# Side-chain replacements in a minibinder against Vibrio glyoxalase

Target, glyoxalase from Vibrio: MTPSTKGVHHIGLTVSRLEESAKFFTGVLGWKEVKRNPDYPAIFVSDGTVMLTLWSTKTDSPTEFDRKANVGLHHLALLIETEELLVSLHERLKEEGVLIEFEPELVREGPAKHLMCYDPSGIRIEFFWAGV

Starting binder: QELSEEDLREIYEAMAAIIKAAGSNKSARKAARREFRKILSEYSLRNLQRLLEYFAEKTGFTTFNLEKHSKSQLIDFMVILVRRAQ

The predicted pose of the binder on its target:
Amino acid sequence: MTPSTKGVHHIGLTVSRLEESAKFFTGVLGWKEVKRNPDYPAIFVSDGTVMLTLWSTKTDSPTEFDRKANVGLHHLALLIETEELLVSLHERLKEEGVLIEFEPELVREGPAKHLMCYDPSGIRIEFFWAGV
Amino acid sequence: QELSEEDLREIYEAMAAIIKAAGSNKSARKAARREFRKILSEYSLRNLQRLLEYFAEKTGFTTFNLEKHSKSQLIDFMVILVRRAQ
């Protein structure tokens, strides 16, 4: 049986630091801003394969991201095409002061590798090189 | 005024206790985060950078280039670190 879906078109994220979160994707990851809605407000970003729709929180006291206590996102994993790109991304993350939970390491026995960090809004993001 | 090493430790322990005391109760967590931010917002940018370095050390993280961040961002990172350590 062939799957009815072909992958992820977009993921909507509520963020507490809209401009900073958008800048993380465009400035650190090299994504493009493709749309913005100044009234919500919201900013949409894309790497050409997937889109993230970033929506500002509507309160000055948002519930923090908590992978253990909040039903919803545990983390977002983004595919990295090569090991060299994972290494260079890691250096840029450090340069930009991004909070890194763990640096590039093997996924179990490997050869795949990953790292984990947080965007400016505290969303947990994984960068994953599949080993091939 | 630059915080002493003892000040850094005391502040870390106090902030961690605030988050721990809230547990998983949604209302208590919101109140704890508000108190956390209120207390830390009174420190200078330089002292917040020093506090974040201390929090990161205590929770197993390494920090880089903290000058890239506003006071409010540094405080938000400290919430993440304390929550992760719980």
């Amino acid at each position: 049986m062939t799957p009815s879906t072909k992958g992820v078109h977009h993921i909507g994220l509520t963020v507490s630091r809209l401009e900073e979160s958008a800048k993380f994707f465009t400035g650190v990851l090299g994504w493009k801003e493709v749309k913005r809605n100044p009234d919500y407000p919201a900013i949409f970003v894309s790497d050409g394969t997937v889109m993230l729709t970033l929506w500002s929180t509507k309160t000055d006291s948002p519930t923090e991201f908590d992978r253990k206590a909040n039903v919803g996102l545990h983390h977002l994993a983004l595919l990295i095409e090569t090991e060299e790109l994972l290494v260079s991304l890691h250096e840029r993350l450090k340069e930009e002061g991004v909070l890194i939970e763990f640096e590039p390491e093997l996924v179990r026995e490997g050869p795949a590798k990953h790292l984990m960090c947080y965007d400016p809004s505290g969303i947990r993001i994984e960068f994953f090189w599949a080993g091939v | 005024q630059e915080l002493s090493e003892e000040d850094l430790r005391e502040i870390y322990e106090a902030m961690a206790a605030i988050i721990k005391a809230a547990g998983s109760n949604k209302s208590a967590r919101k109140a704890a985060r508000r108190e956390f931010r209120k207390i830390l917002s009174e420190y200078s940018l330089r002292n917040l950078q020093r506090l974040l370095e201390y929090f990161a050390e205590k929770t197993g993280f390494t920090t880089f280039n903290l000058e890239k961040h506003s006071k409010s961002q540094l405080i938000d990172f400290m919430v993440i670190l304390v929550r992760r350590a719980q």

All structures and binding effects here are computed estimates that only experiments could confirm.

## Q73W

Q73W, in the binder's fourth helix, is expected to reduce affinity. Glutamine hydrogen-bonds to target R17 and the backbone of P120, and rests against both residues. Tryptophan keeps only the packing against R17. Binder F77 gains contacts with target Y118 and P120, but these apparently cannot make up for the lost polar bonds. The starting design remains the running best.

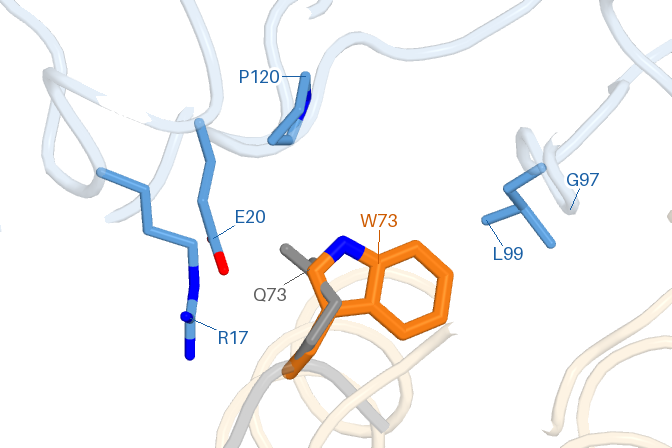
Q73W near target R17, E20 and P120, with the old side chain gray, the new one orange and target residues blue. The close-ups each come from a single predicted structure, whose polar contacts are dashed; the text counts only contacts that most of the models share.

## H69N

With the loop replacement H69N, the modelled interaction gets stronger. Histidine and asparagine both hydrogen-bond to the backbone of target G97. The smaller amide may fit that bond more comfortably, although no new contact explains the gain. H69N is carried forward.

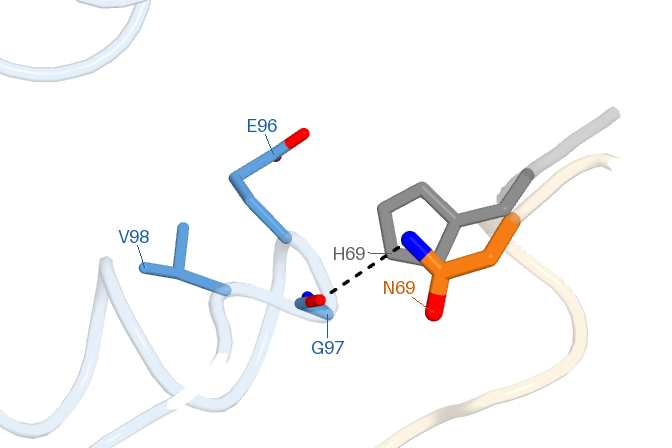
H69N beside target E96, G97 and V98.

## R83M

The R83M variant, altered in the fourth helix, is a poorer predicted binder than the running best. Arginine lies against target E64 and forms a salt bridge with it, whereas neutral methionine only grazes target D66. Binder R33 picks up a bridge to target E64, yet removing a positive charge beside this acidic loop still seems costly.

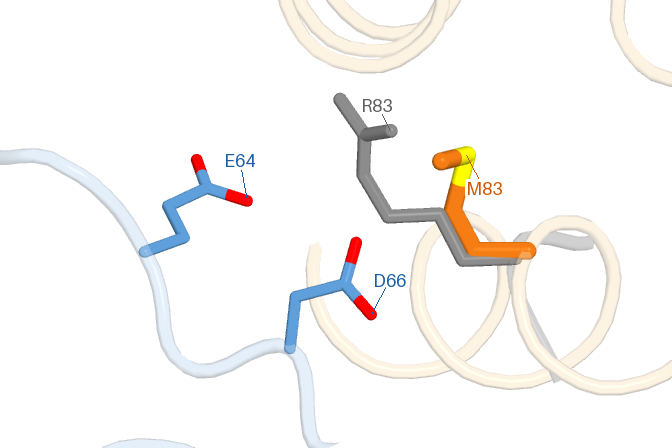
R83M with target E64 and D66.

## F64L and R83K

Combining F64L in a binder loop with R83K ranks far lower. Phenylalanine touches target K94 and I100, while leucine reaches only K94. Lysine preserves the charge at position 83 but pairs with target D66 in place of E64. This variant alone cannot separate the two effects, and neither replacement is kept.

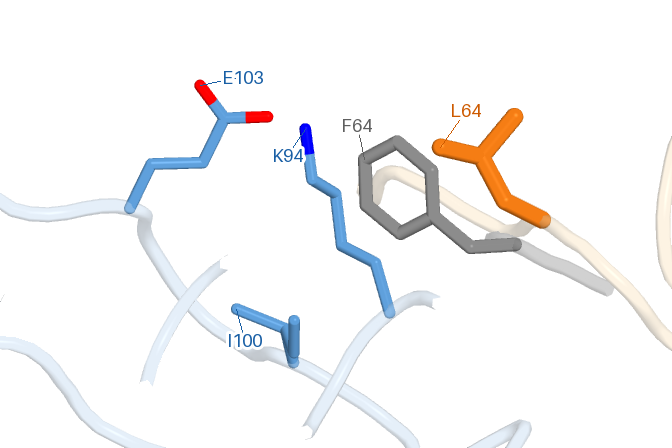
F64L near target K94, I100 and E103.

## R29L

R29L, in the second helix, leaves predicted affinity about the same. Arginine forms a salt bridge with target D66 and a hydrogen bond with N70; leucine merely brushes D66 and A69. Binder R33 gains a bridge to target E64 as binder R83 loses its own. The polar contacts of position 29 appear dispensable, and the running best stands.

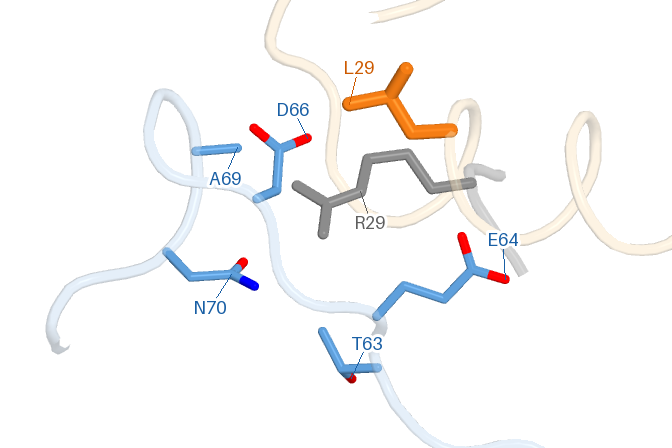
R29L near target D66, A69 and N70.

## R83K

On its own, R83K ranks level with the running best and is not adopted. Lysine retains the packing and salt bridge with target E64 and extends both to D66, while binder R29 loses its bridge to D66. Either positive side chain seems to serve here. The earlier large drop therefore probably comes from F64L, or from its combination with lysine.

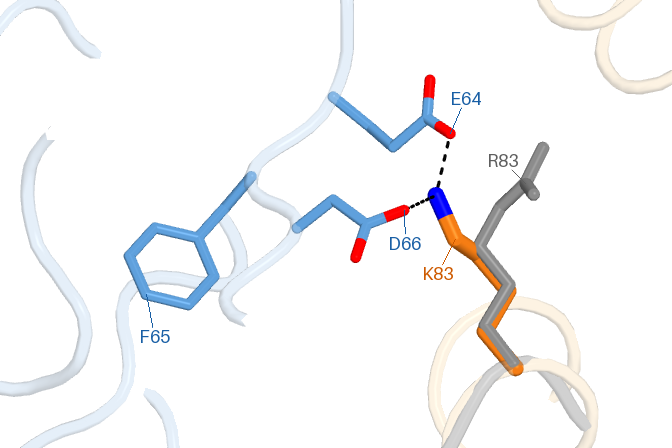
R83K beside target E64, F65 and D66.

## D76W

D76W, in the fourth helix, is expected to reduce affinity sharply. Aspartate forms a salt bridge with target R17. Tryptophan gives this up to lie against target E64 and S121 and hydrogen-bond to the S121 backbone. The charge pair appears to be worth much more than the ring's added contacts.

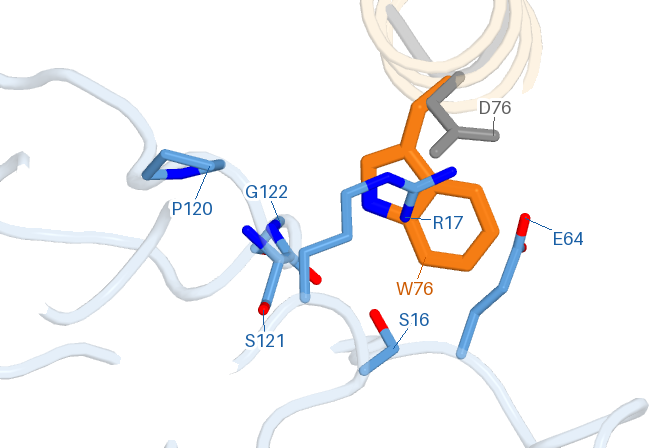
D76W among target R17, E64 and S121.

## R29K and R33Y

The modelled interaction hardly changes with R29K and R33Y, both in the second helix. Lysine keeps the bridge to target D66 but drops the hydrogen bond to N70. Tyrosine settles against target E64, which the arginine only skims, and binder R37 gains a bridge to that glutamate. This edge of the interface seems to accept several arrangements. Neither replacement is retained.

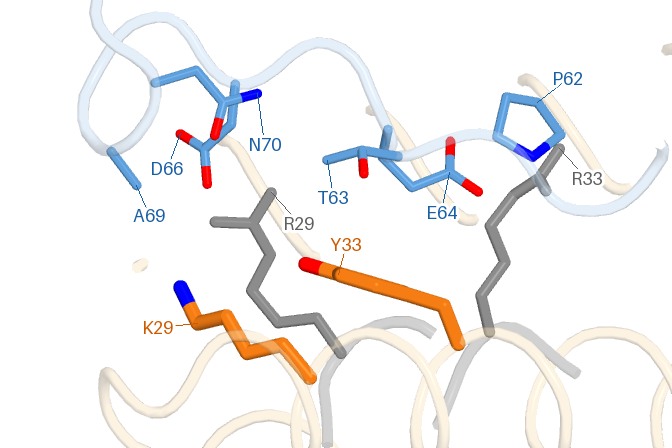
R29K and R33Y near target E64, D66 and N70.

## T63V and R84N

T63V in a loop and R84N in the fourth helix together give a better predicted binder. Threonine has no persistent target contact, and valine lightly touches target L99. Binder R84 bridges to target E101, but also sits near the positive charges of target R67, K68 and R124. Asparagine gives up that bridge and hydrogen-bonds to R67, while its backbone bonds to target K68.

Relief of charge repulsion is a plausible reason for the gain, though neither replacement is tested alone. Both join the running best.

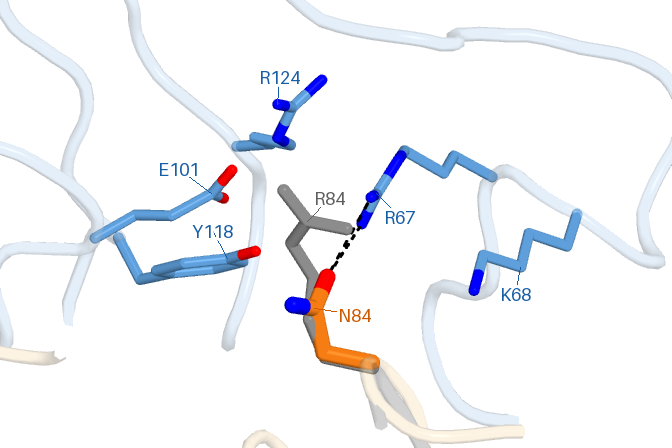
R84N near target R67, K68, E101 and R124.

## F64E and R83M

Pairing F64E with R83M produces no appreciable shift in predicted affinity. At binder position 64, glutamate rests on target K94 as phenylalanine does. Methionine loses the arginine's salt bridge to target E64 and its hydrogen bond to the F65 backbone, leaving faint contacts with target D66 and K68. Since R83M alone ranked lower earlier, opposing effects may be cancelling. The pair is set aside.

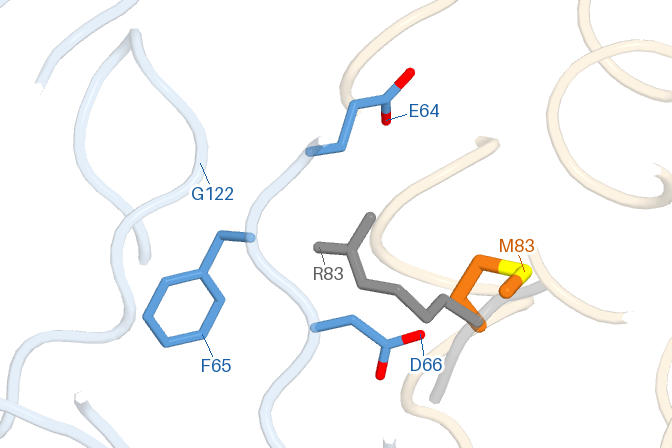
R83M beside target E64, F65 and D66.

## F64E

F64E alone is expected to enhance affinity. The loop residue still lies against target K94, and binder K26 gains contact with target A69. A negative side chain could suit the neighboring lysine better than phenylalanine or leucine does, but no salt bridge appears, so this remains an inference. The result supports a cancellation in the preceding variant, and F64E is carried forward.

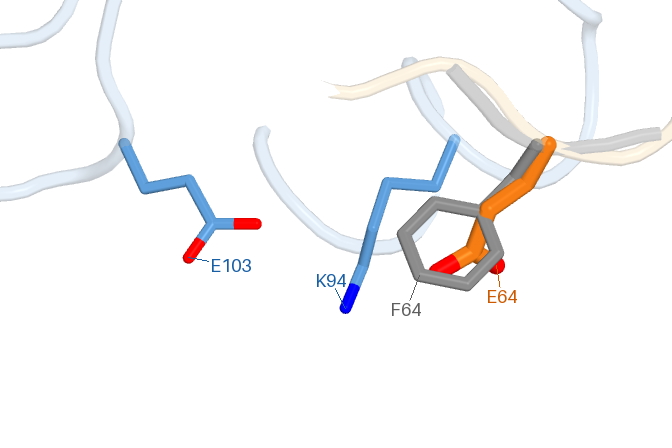
F64E with target K94 and E103.

## F61M and F77H

A variant with F61M in a loop and F77H in the fourth helix ranks lower. Methionine meets the same target residues as F61, namely L99 and E101. Histidine stays on L99 and adds a hydrogen bond to the target G97 backbone. Trading both phenyl rings away may give the hydrophobic L99 a poorer cover, but the cost cannot be assigned from this pair alone.

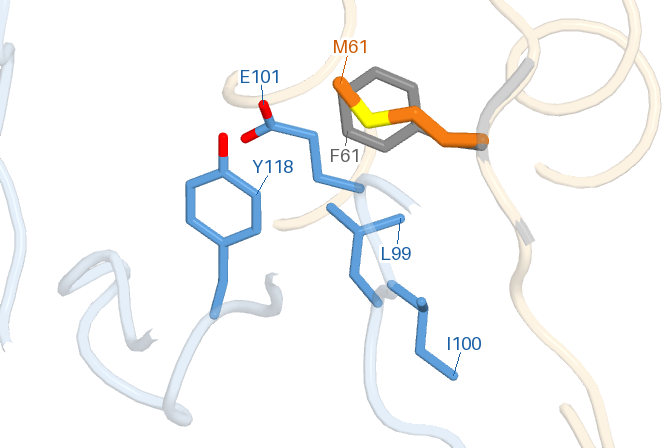
F61M near target L99, I100, E101 and Y118.

## N69P and Q86M

The modelled interaction gets much weaker with N69P in a loop and Q86M at the binder's C terminus. Proline cannot donate the hydrogen bond that asparagine gives to the target G97 backbone. Nearby, binder T62 loses contacts with target I100 and E103, and binder E64 leaves target K94. Position 86 only grazes target K68 either way. A loop disturbed by proline is the likelier cause, although it is not isolated.

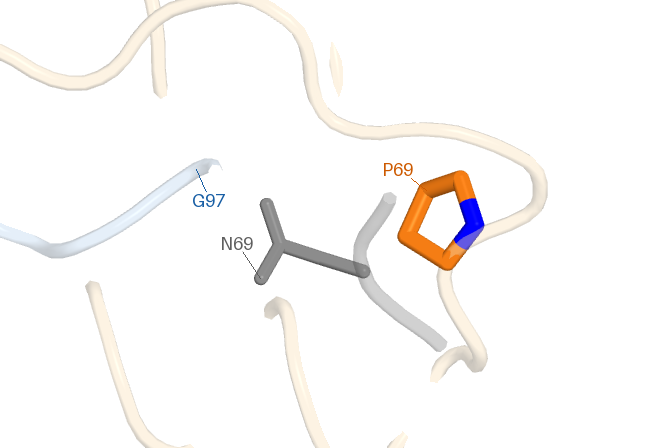
N69P beside target G97.

## F61M

By itself, F61M is a far poorer predicted binder. Methionine again contacts target L99 and E101, but neighboring binder T62 no longer rests on target I100. The flat, rigid ring may support this loop in a way that a flexible chain cannot. F61M could thus account for the loss seen with F77H, so that pair does not show histidine to be harmful.

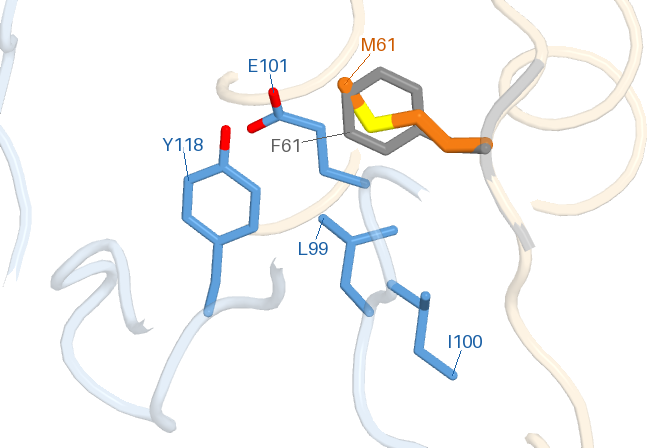
F61M with target L99, I100, E101 and Y118.

## I80M

I80M, in the fourth helix, ranks far lower than the running best. Isoleucine sits against target L99 and Y118; methionine touches both and also reaches G122. Meanwhile, binder N65 loses its bond to the target E95 backbone, and binder K68 no longer packs against target E96. The compact, branched side chain probably seats the helix better, even with less reach.

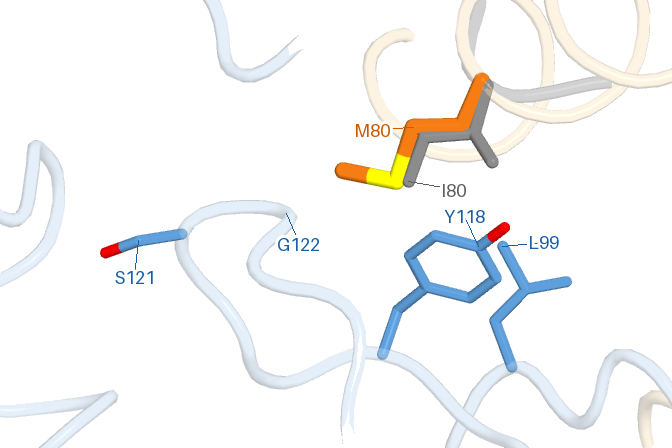
I80M among target L99, Y118 and G122.

## Q73V

Predicted affinity falls with Q73V. In the running best, this helix glutamine hydrogen-bonds to target E20. Valine cannot do so and simply leans on target R17. As with tryptophan, packing against the arginine seems an inadequate substitute for the amide's hydrogen bonding.

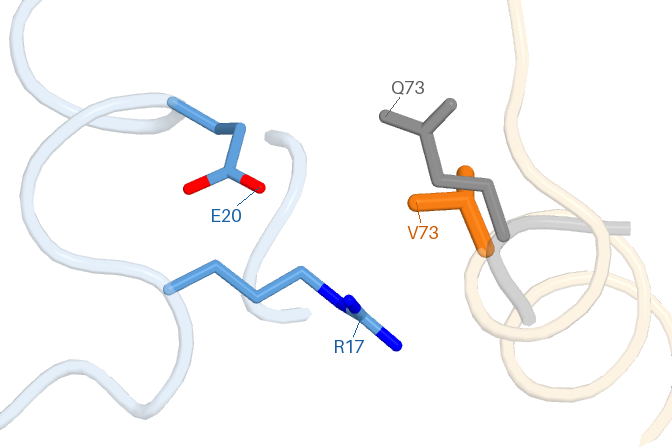
Q73V near target R17 and E20.

## L52F and I80M

L52F in the third helix, combined with I80M, is expected to reduce affinity greatly. Leucine has no lasting target contact, while phenylalanine reaches target L99. Methionine at position 80 keeps the contact with target Y118 but loses L99. I80M alone already ranks far lower, so the new ring does not rescue it, and the ring's own effect is unknown.

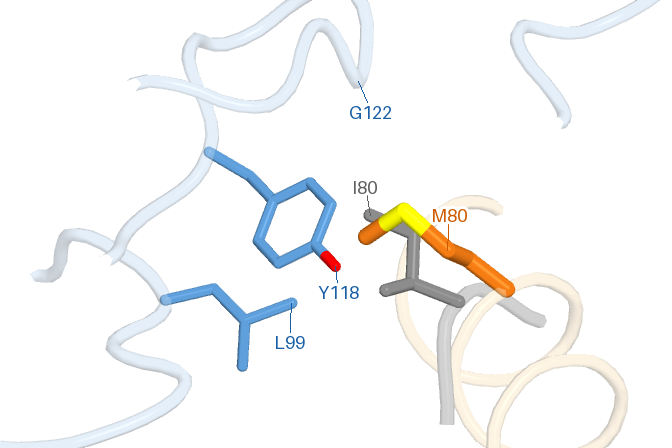
I80M beside target L99, Y118 and G122.

## The resulting design

The best design carries T63V, F64E, H69N and R84N. It ranks far higher than the starting binder, and its interface is predicted with confidence.

Final binder: QELSEEDLREIYEAMAAIIKAAGSNKSARKAARREFRKILSEYSLRNLQRLLEYFAEKTGFTVENLEKNSKSQLIDFMVILVRNAQ

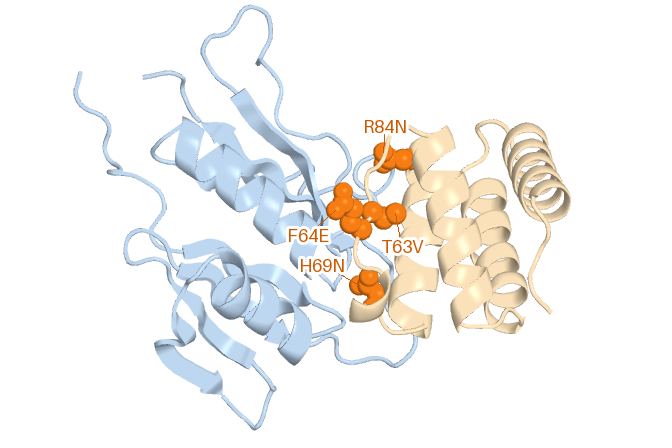
The whole final complex, with the target pale blue, the binder pale orange and side chains that differ from the start as orange spheres.

## What the target asks of a binder

The predictions favor a closely fitted hydrophobic patch around target L99, formed by binder F61, V63, F77, I80 and L81, with I80 also meeting target Y118. Phenylalanine at 61 and isoleucine at 80 both fare much better than methionine.

Around this patch, the models favor specific polar partners. Binder D76 pairs with target R17, binder Q73 bonds to target E20, and binder N69 bonds to the target G97 backbone. The binder loop also holds target I100 and E103 through T62, and glutamate is the preferred residue of those tried at binder position 64, beside target K94.

Charge is best matched locally: arginine or lysine at binder 83 for the target's acidic E64 and D66, and probably a neutral polar residue at binder 84 near target R67 and K68. Binder positions 29 and 33 appear more tolerant. The predictions argue against trading the polar groups at binder 73, 76 or 83 for hydrophobic ones and, less certainly, against leucine at 64 or proline at 69.